The surface covered by this antibody Fv lay on a DUF1493 family protein from an unclassified Duganella, and comprised a helix face, the loop following it and a stretch near the C-terminus. The light chain sat over the helix, the heavy chain over the C-terminal stretch, and both reached the loop.

Target: MKNYIWNELENFVRKEVGVFPAKILKRDTSLEDDLDVTGDDSDIFMEKFFGHFQVNVGDFDIDRYFSGEGGGLLGMLTKAILLKNAGKPNKIPLTLGMLEKAIVLKIWDTKQIESGI

Starting Fv: VH: EVQLQESGPSLVKPSQTLSLTCSVTGDSITSDNWSWIRKFPGNKLEYMGYIISTGSTSYHPSLKSRISITRDTSKNQYYLQLNSVTTEDTATYYCARHNLDYWGQGTSVTVSS VL: DIVLTQSPATLSVTPGDSVSLSCRASQSVMKSLHWYQQKSHESPRLLIKYASTRESGIPSRFSGSGSGTDFTLSINSVETEDFGMYFCQQAFKFPQTFGGGTKLEIK

All structures and binding outcomes here were predicted computationally, and none was measured in an experiment. Residues are numbered sequentially along each chain.

## Mutant 1: light-chain 91

Light-chain A91E ranked far lower than the starting design. The alanine in CDR-L3 had only grazed target V57, whereas glutamate rested against it and hydrogen-bonded to target N56. Confining a charge beside a hydrophobic residue may have cost more than the new bond repaid.

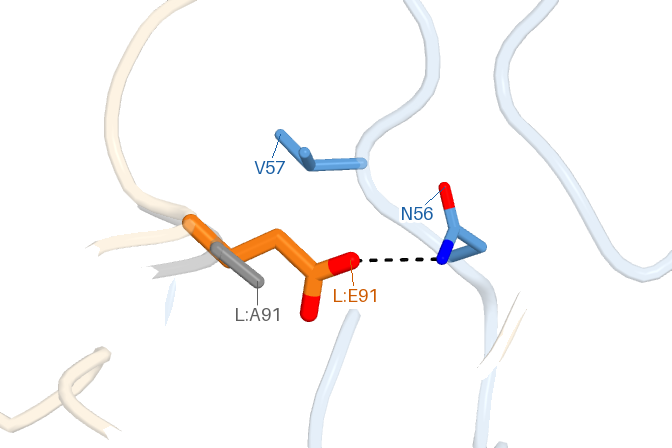
Light-chain A91E beside target N56 and V57, with the old side chain gray, the new one orange and target residues blue. Dashes in these pictures mark polar contacts in a single prediction; a bond that most other predictions lack is treated as absent in the text.

## Mutant 2: light-chain 91 and 96

Light-chain A91M+Q96Y underperformed the start badly in silico. Methionine merely brushed target N56 and V57. Tyrosine kept the glutamine's bond to the target G58 backbone and added one to N56, but gave up the packing against V57. Heavy-chain Y50 and T54 also lost hydrogen bonds, so the bulkier pair may have shifted the whole Fv.

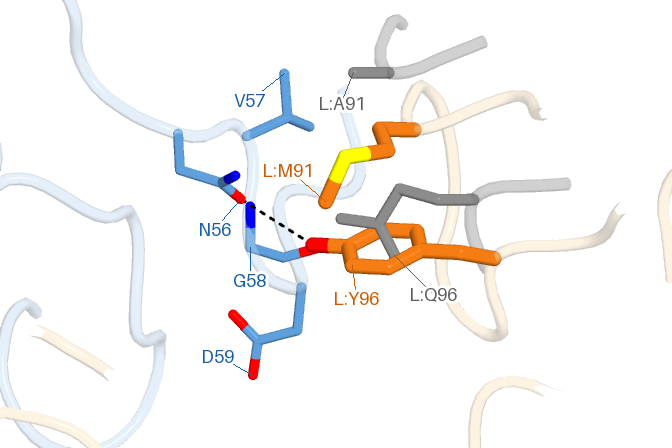
Light-chain A91M+Q96Y with target N56, V57, G58 and D59.

## Mutant 3: light-chain 31 and 92

With light-chain K31R+F92W, predicted affinity was higher, and this mutant became the running best. Phenylalanine in CDR-L3 had leaned on target E47 alone, while tryptophan spread across D43, M46 and E47 of the helix. Arginine in CDR-L1, like lysine before it, hardly reached E47. The broader ring is the likelier explanation, although neither substitution was tested alone.

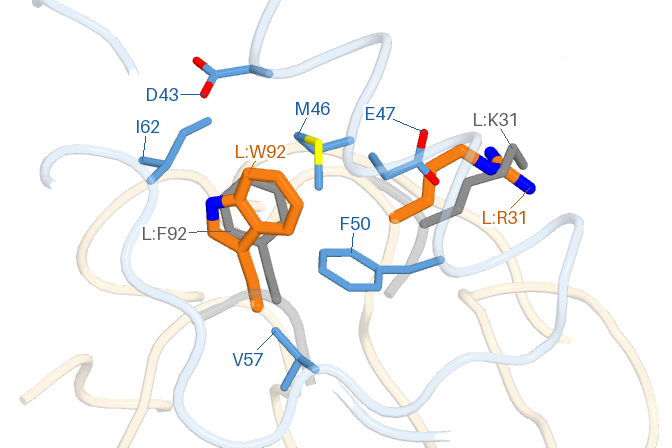
Light-chain K31R+F92W with target residues including D43, M46 and E47.

## Mutant 4: heavy-chain 56, light-chain 32

Heavy-chain S56P + light-chain S32A made the modelled interface deteriorate sharply from the running best. The CDR-H2 serine had hydrogen-bonded to target D109; proline, lacking a hydroxyl, lay against Q112 instead. Nearby, heavy-chain S58 lost its bond to target D59. The light-chain alanine surrendered only a faint contact with target E47, so the disturbed CDR-H2 seems the more probable cause.

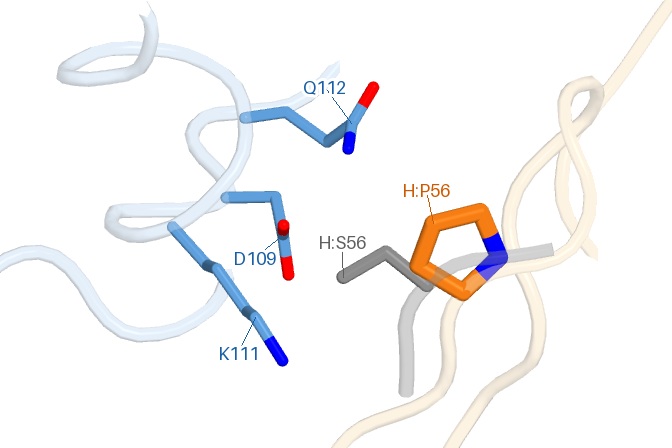
Heavy-chain S56P near target D109, K111 and Q112.

## Mutant 5: heavy-chain 98, light-chain 92

Heavy-chain H98Q + light-chain W92F ranked lower than the running best. In CDR-H3, glutamine retained the main-chain bond to target N56 but not the histidine's packing. Phenylalanine again covered only target E47, releasing D43 and M46. Both substitutions reduced contact, and either could have contributed.

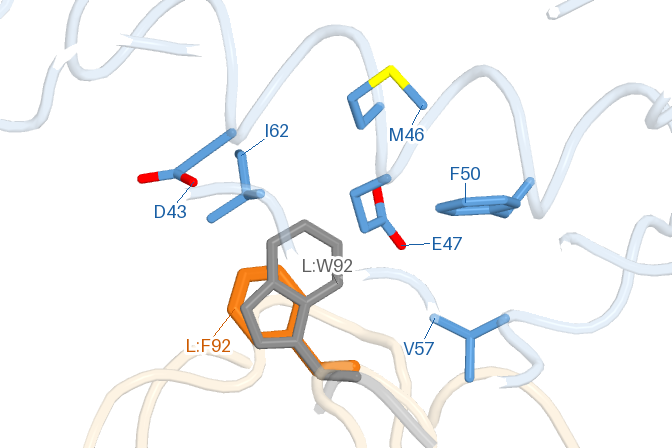
Light-chain W92F with target residues including D43, M46 and E47.

## Mutant 6: heavy-chain 50, light-chain 31

Predicted affinity was far lower for heavy-chain Y50A + light-chain R31Y. The CDR-H2 tyrosine had lain across target G58, I107 and D109 and hydrogen-bonded to D109, while the arginine had been marginal. The mutant could not be placed reliably on the target, so its contacts are unknown. Removing such a central ring is a plausible, unproven cause.

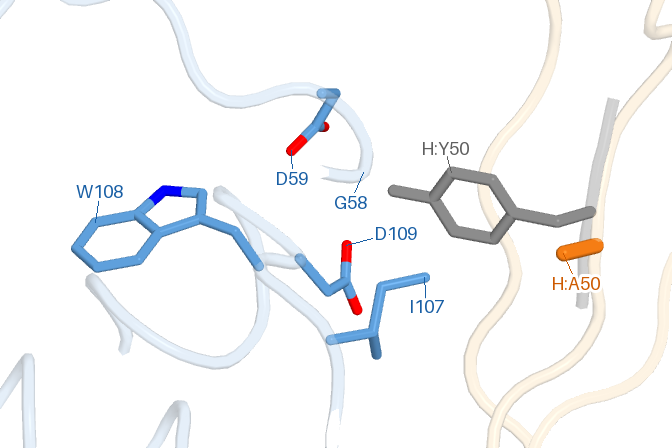
Heavy-chain Y50A among target G58, D59, I107, W108 and D109.

## Mutant 7: heavy-chain 98

Heavy-chain H98N outperformed the running best in silico and was carried forward. Asparagine kept the main-chain bond to target N56 and replaced histidine's packing with hydrogen bonds to N56 and the K106 backbone, although heavy-chain N99 let go of N56. The short amide apparently suited the space between these target loops. Elsewhere, light-chain Y50 bonded to the target F50 backbone, and light-chain W92 reached target I62.

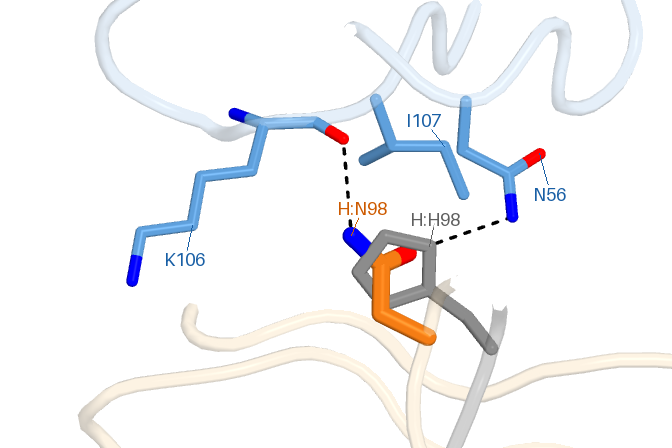
Heavy-chain H98N with target N56, K106 and I107.

## Mutant 8: heavy-chain 58, light-chain 91

Heavy-chain S58N + light-chain A91E ranked below the new running best. Asparagine engaged target D59 much as serine had. Glutamate added bonds to target N56 and the V57 backbone, but the recently acquired contacts with target K106, F50 and I62 disappeared, perhaps outweighing that gain.

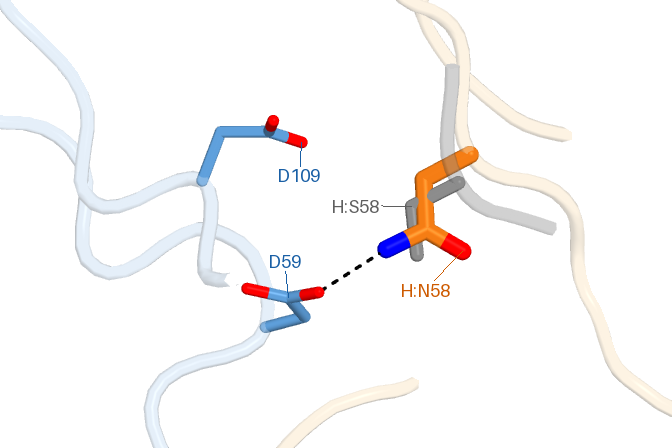
Heavy-chain S58N beside target D59 and D109.

## Mutant 9: light-chain 91

Light-chain A91E alone lowered the predicted affinity of the running best. Glutamate again bonded to target N56 and pressed against V57, while heavy-chain N98 lost the target K106 backbone, light-chain Y50 lost the target F50 backbone, and light-chain Q96 left target V57. It seemed to make its contacts at its neighbours' expense.

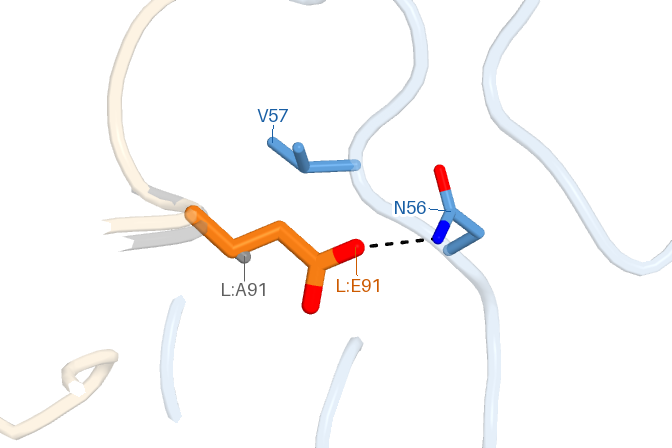
Light-chain A91E next to target N56 and V57.

## Mutant 10: light-chain 49

The framework substitution light-chain K49N underperformed in silico. Both lysine and asparagine only skimmed target Q54. Across the interface, heavy-chain T54 lost its bond to target Q112 and heavy-chain S58 its packing against target D59, but the local contacts do not explain the result.

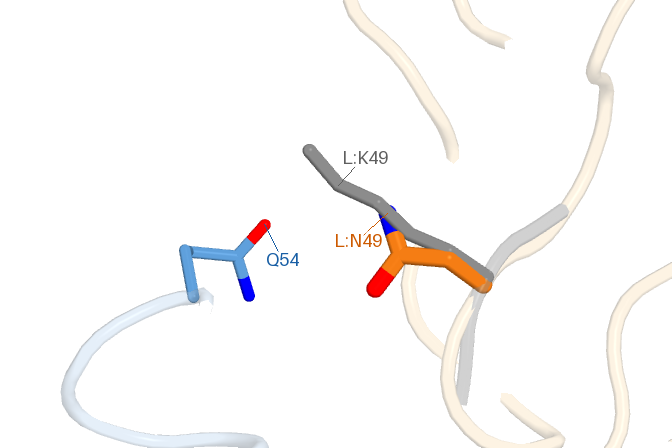
Light-chain K49N near target Q54.

## Mutant 11: light-chain 32 and 91

The modelled interface improved with light-chain S32I+A91E, which became the running best. Serine in CDR-L1 had scarcely met target E47, whereas isoleucine nestled against E47, F50 and V57. Glutamate lay against target N56 and V57 and bonded to the V57 backbone, and light-chain W92 traded target I62 for F50.

This design differed from mutant 9 only by the isoleucine, so that substitution turned a loss into a gain, probably by covering the hydrophobic patch formed by target F50 and V57. Whether glutamate helped in its company is unknown, since S32I was never tried alone.

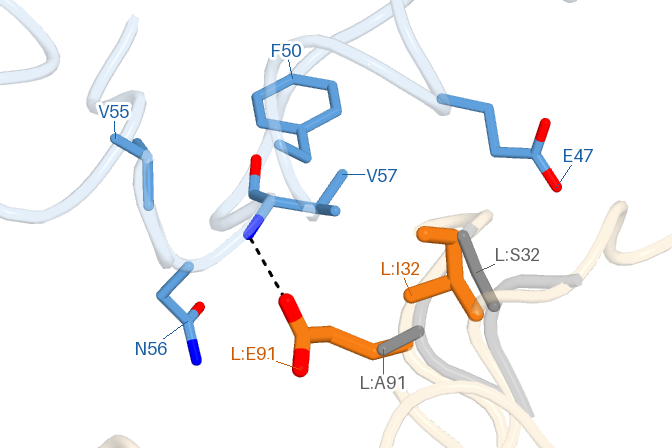
Light-chain S32I+A91E with target E47, F50, V55, N56 and V57.

## Mutant 12: heavy-chain 33, light-chain 30

Heavy-chain N33M + light-chain M30K ranked far below the running best. Methionine in CDR-H1 touched target N56 and I107 but could not reproduce asparagine's bond to the L105 backbone. Lysine formed a salt bridge with target D43 while abandoning I44, and both heavy-chain Y50 and light-chain W92 lost packing. The new charge pair apparently could not compensate.

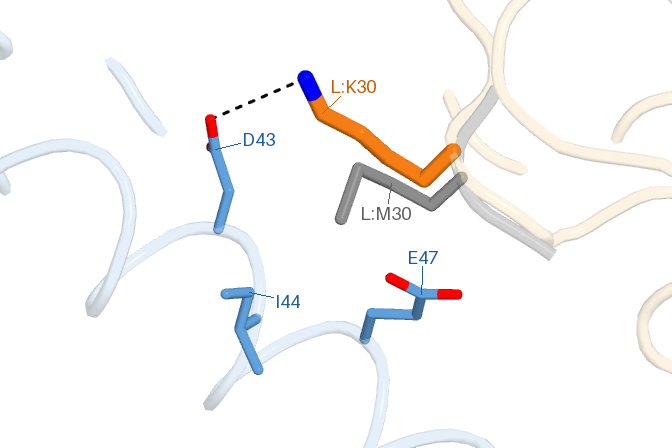
Light-chain M30K beside target D43, I44 and E47.

## Mutant 13: heavy-chain 53

Heavy-chain S53P left predicted affinity essentially unchanged and was not kept. The CDR-H2 serine had only grazed target L105, and proline made no lasting contact. Bonds around target N56 and K106 were reshuffled, with gains and losses that seemingly balanced.

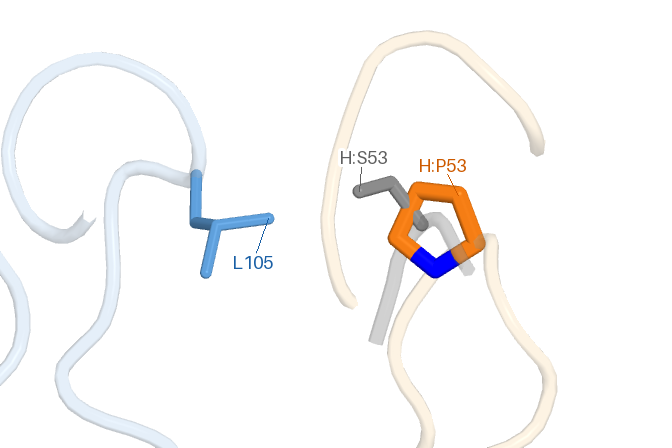
Heavy-chain S53P near target L105.

## Mutant 14: light-chain 31 and 32

Light-chain R31K+I32S, restoring both starting residues, caused a large deterioration in the modelled interface. Lysine held target E47 just as arginine now did, but serine lost isoleucine's grip on E47, F50 and V57. Light-chain E91 also switched its bond from the target V57 backbone to N56. This fits the isoleucine being important, though a contribution from arginine cannot be excluded.

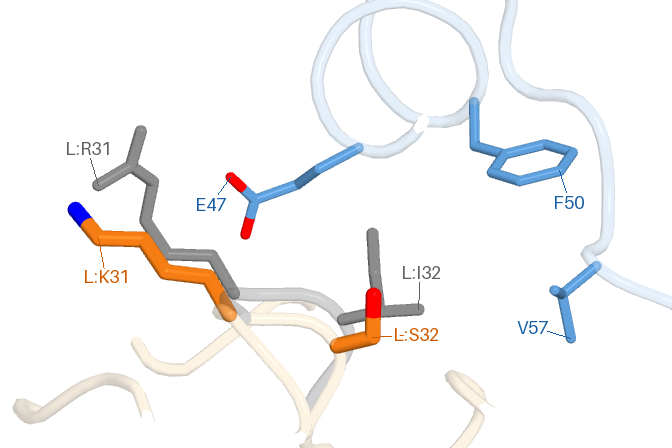
Light-chain R31K+I32S with target E47, F50 and V57.

## Mutant 15: heavy-chain 99, light-chain 32

Heavy-chain N99S + light-chain I32Y underperformed the running best in silico. Tyrosine covered the same residues as isoleucine and added bonds to the target E47 and G51 backbones. In CDR-H3, however, serine dropped asparagine's bond to target N56, and heavy-chain N98 lost its main-chain bond there. Either the looser hold on N56 or the ring's bulk could have been responsible.

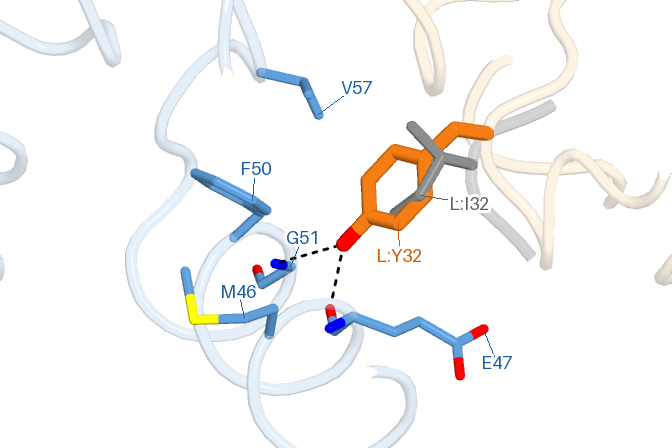
Light-chain I32Y among target M46, E47, F50, G51 and V57.

## The final design

Mutant 11 was the overall best, carrying heavy-chain H98N and light-chain K31R+S32I+A91E+F92W. It ranked far higher than the start, and its interface was predicted with confidence.

Final Fv: VH: EVQLQESGPSLVKPSQTLSLTCSVTGDSITSDNWSWIRKFPGNKLEYMGYIISTGSTSYHPSLKSRISITRDTSKNQYYLQLNSVTTEDTATYYCARNNLDYWGQGTSVTVSS VL: DIVLTQSPATLSVTPGDSVSLSCRASQSVMRILHWYQQKSHESPRLLIKYASTRESGIPSRFSGSGSGTDFTLSINSVETEDFGMYFCQQEWKFPQTFGGGTKLEIK

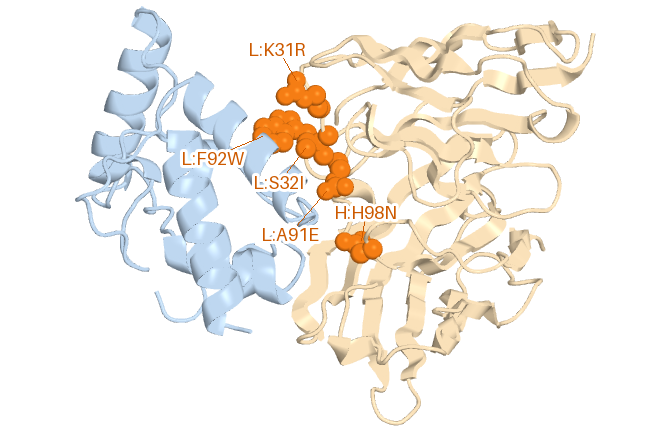
The final complex, with the target pale blue, the binder pale orange and side chains that differ from the start as orange spheres.

## What this target wants

Over the target helix and neighbouring V57, the predictions favored broad hydrophobic cover: isoleucine at light-chain 32, tryptophan at 92 (introduced with arginine at 31) and the retained methionine at 30. Around target N56 and the L105–K106 backbone, they favored short amides, most clearly heavy-chain N98, alongside heavy-chain N33 and N99. Target G58, D59, I107 and D109 were held by aromatic heavy-chain Y50 and the small hydroxyl side chains of heavy-chain S56 and S58, although these positions were changed only in paired substitutions.

The predictions argued against glutamate at light-chain 91 while position 32 was serine, and against asparagine at light-chain 49. More tentatively, they disfavored stripping CDR-H2 of its ring or its bonds to target D109, and gaining a polar contact at the price of established packing and backbone bonds.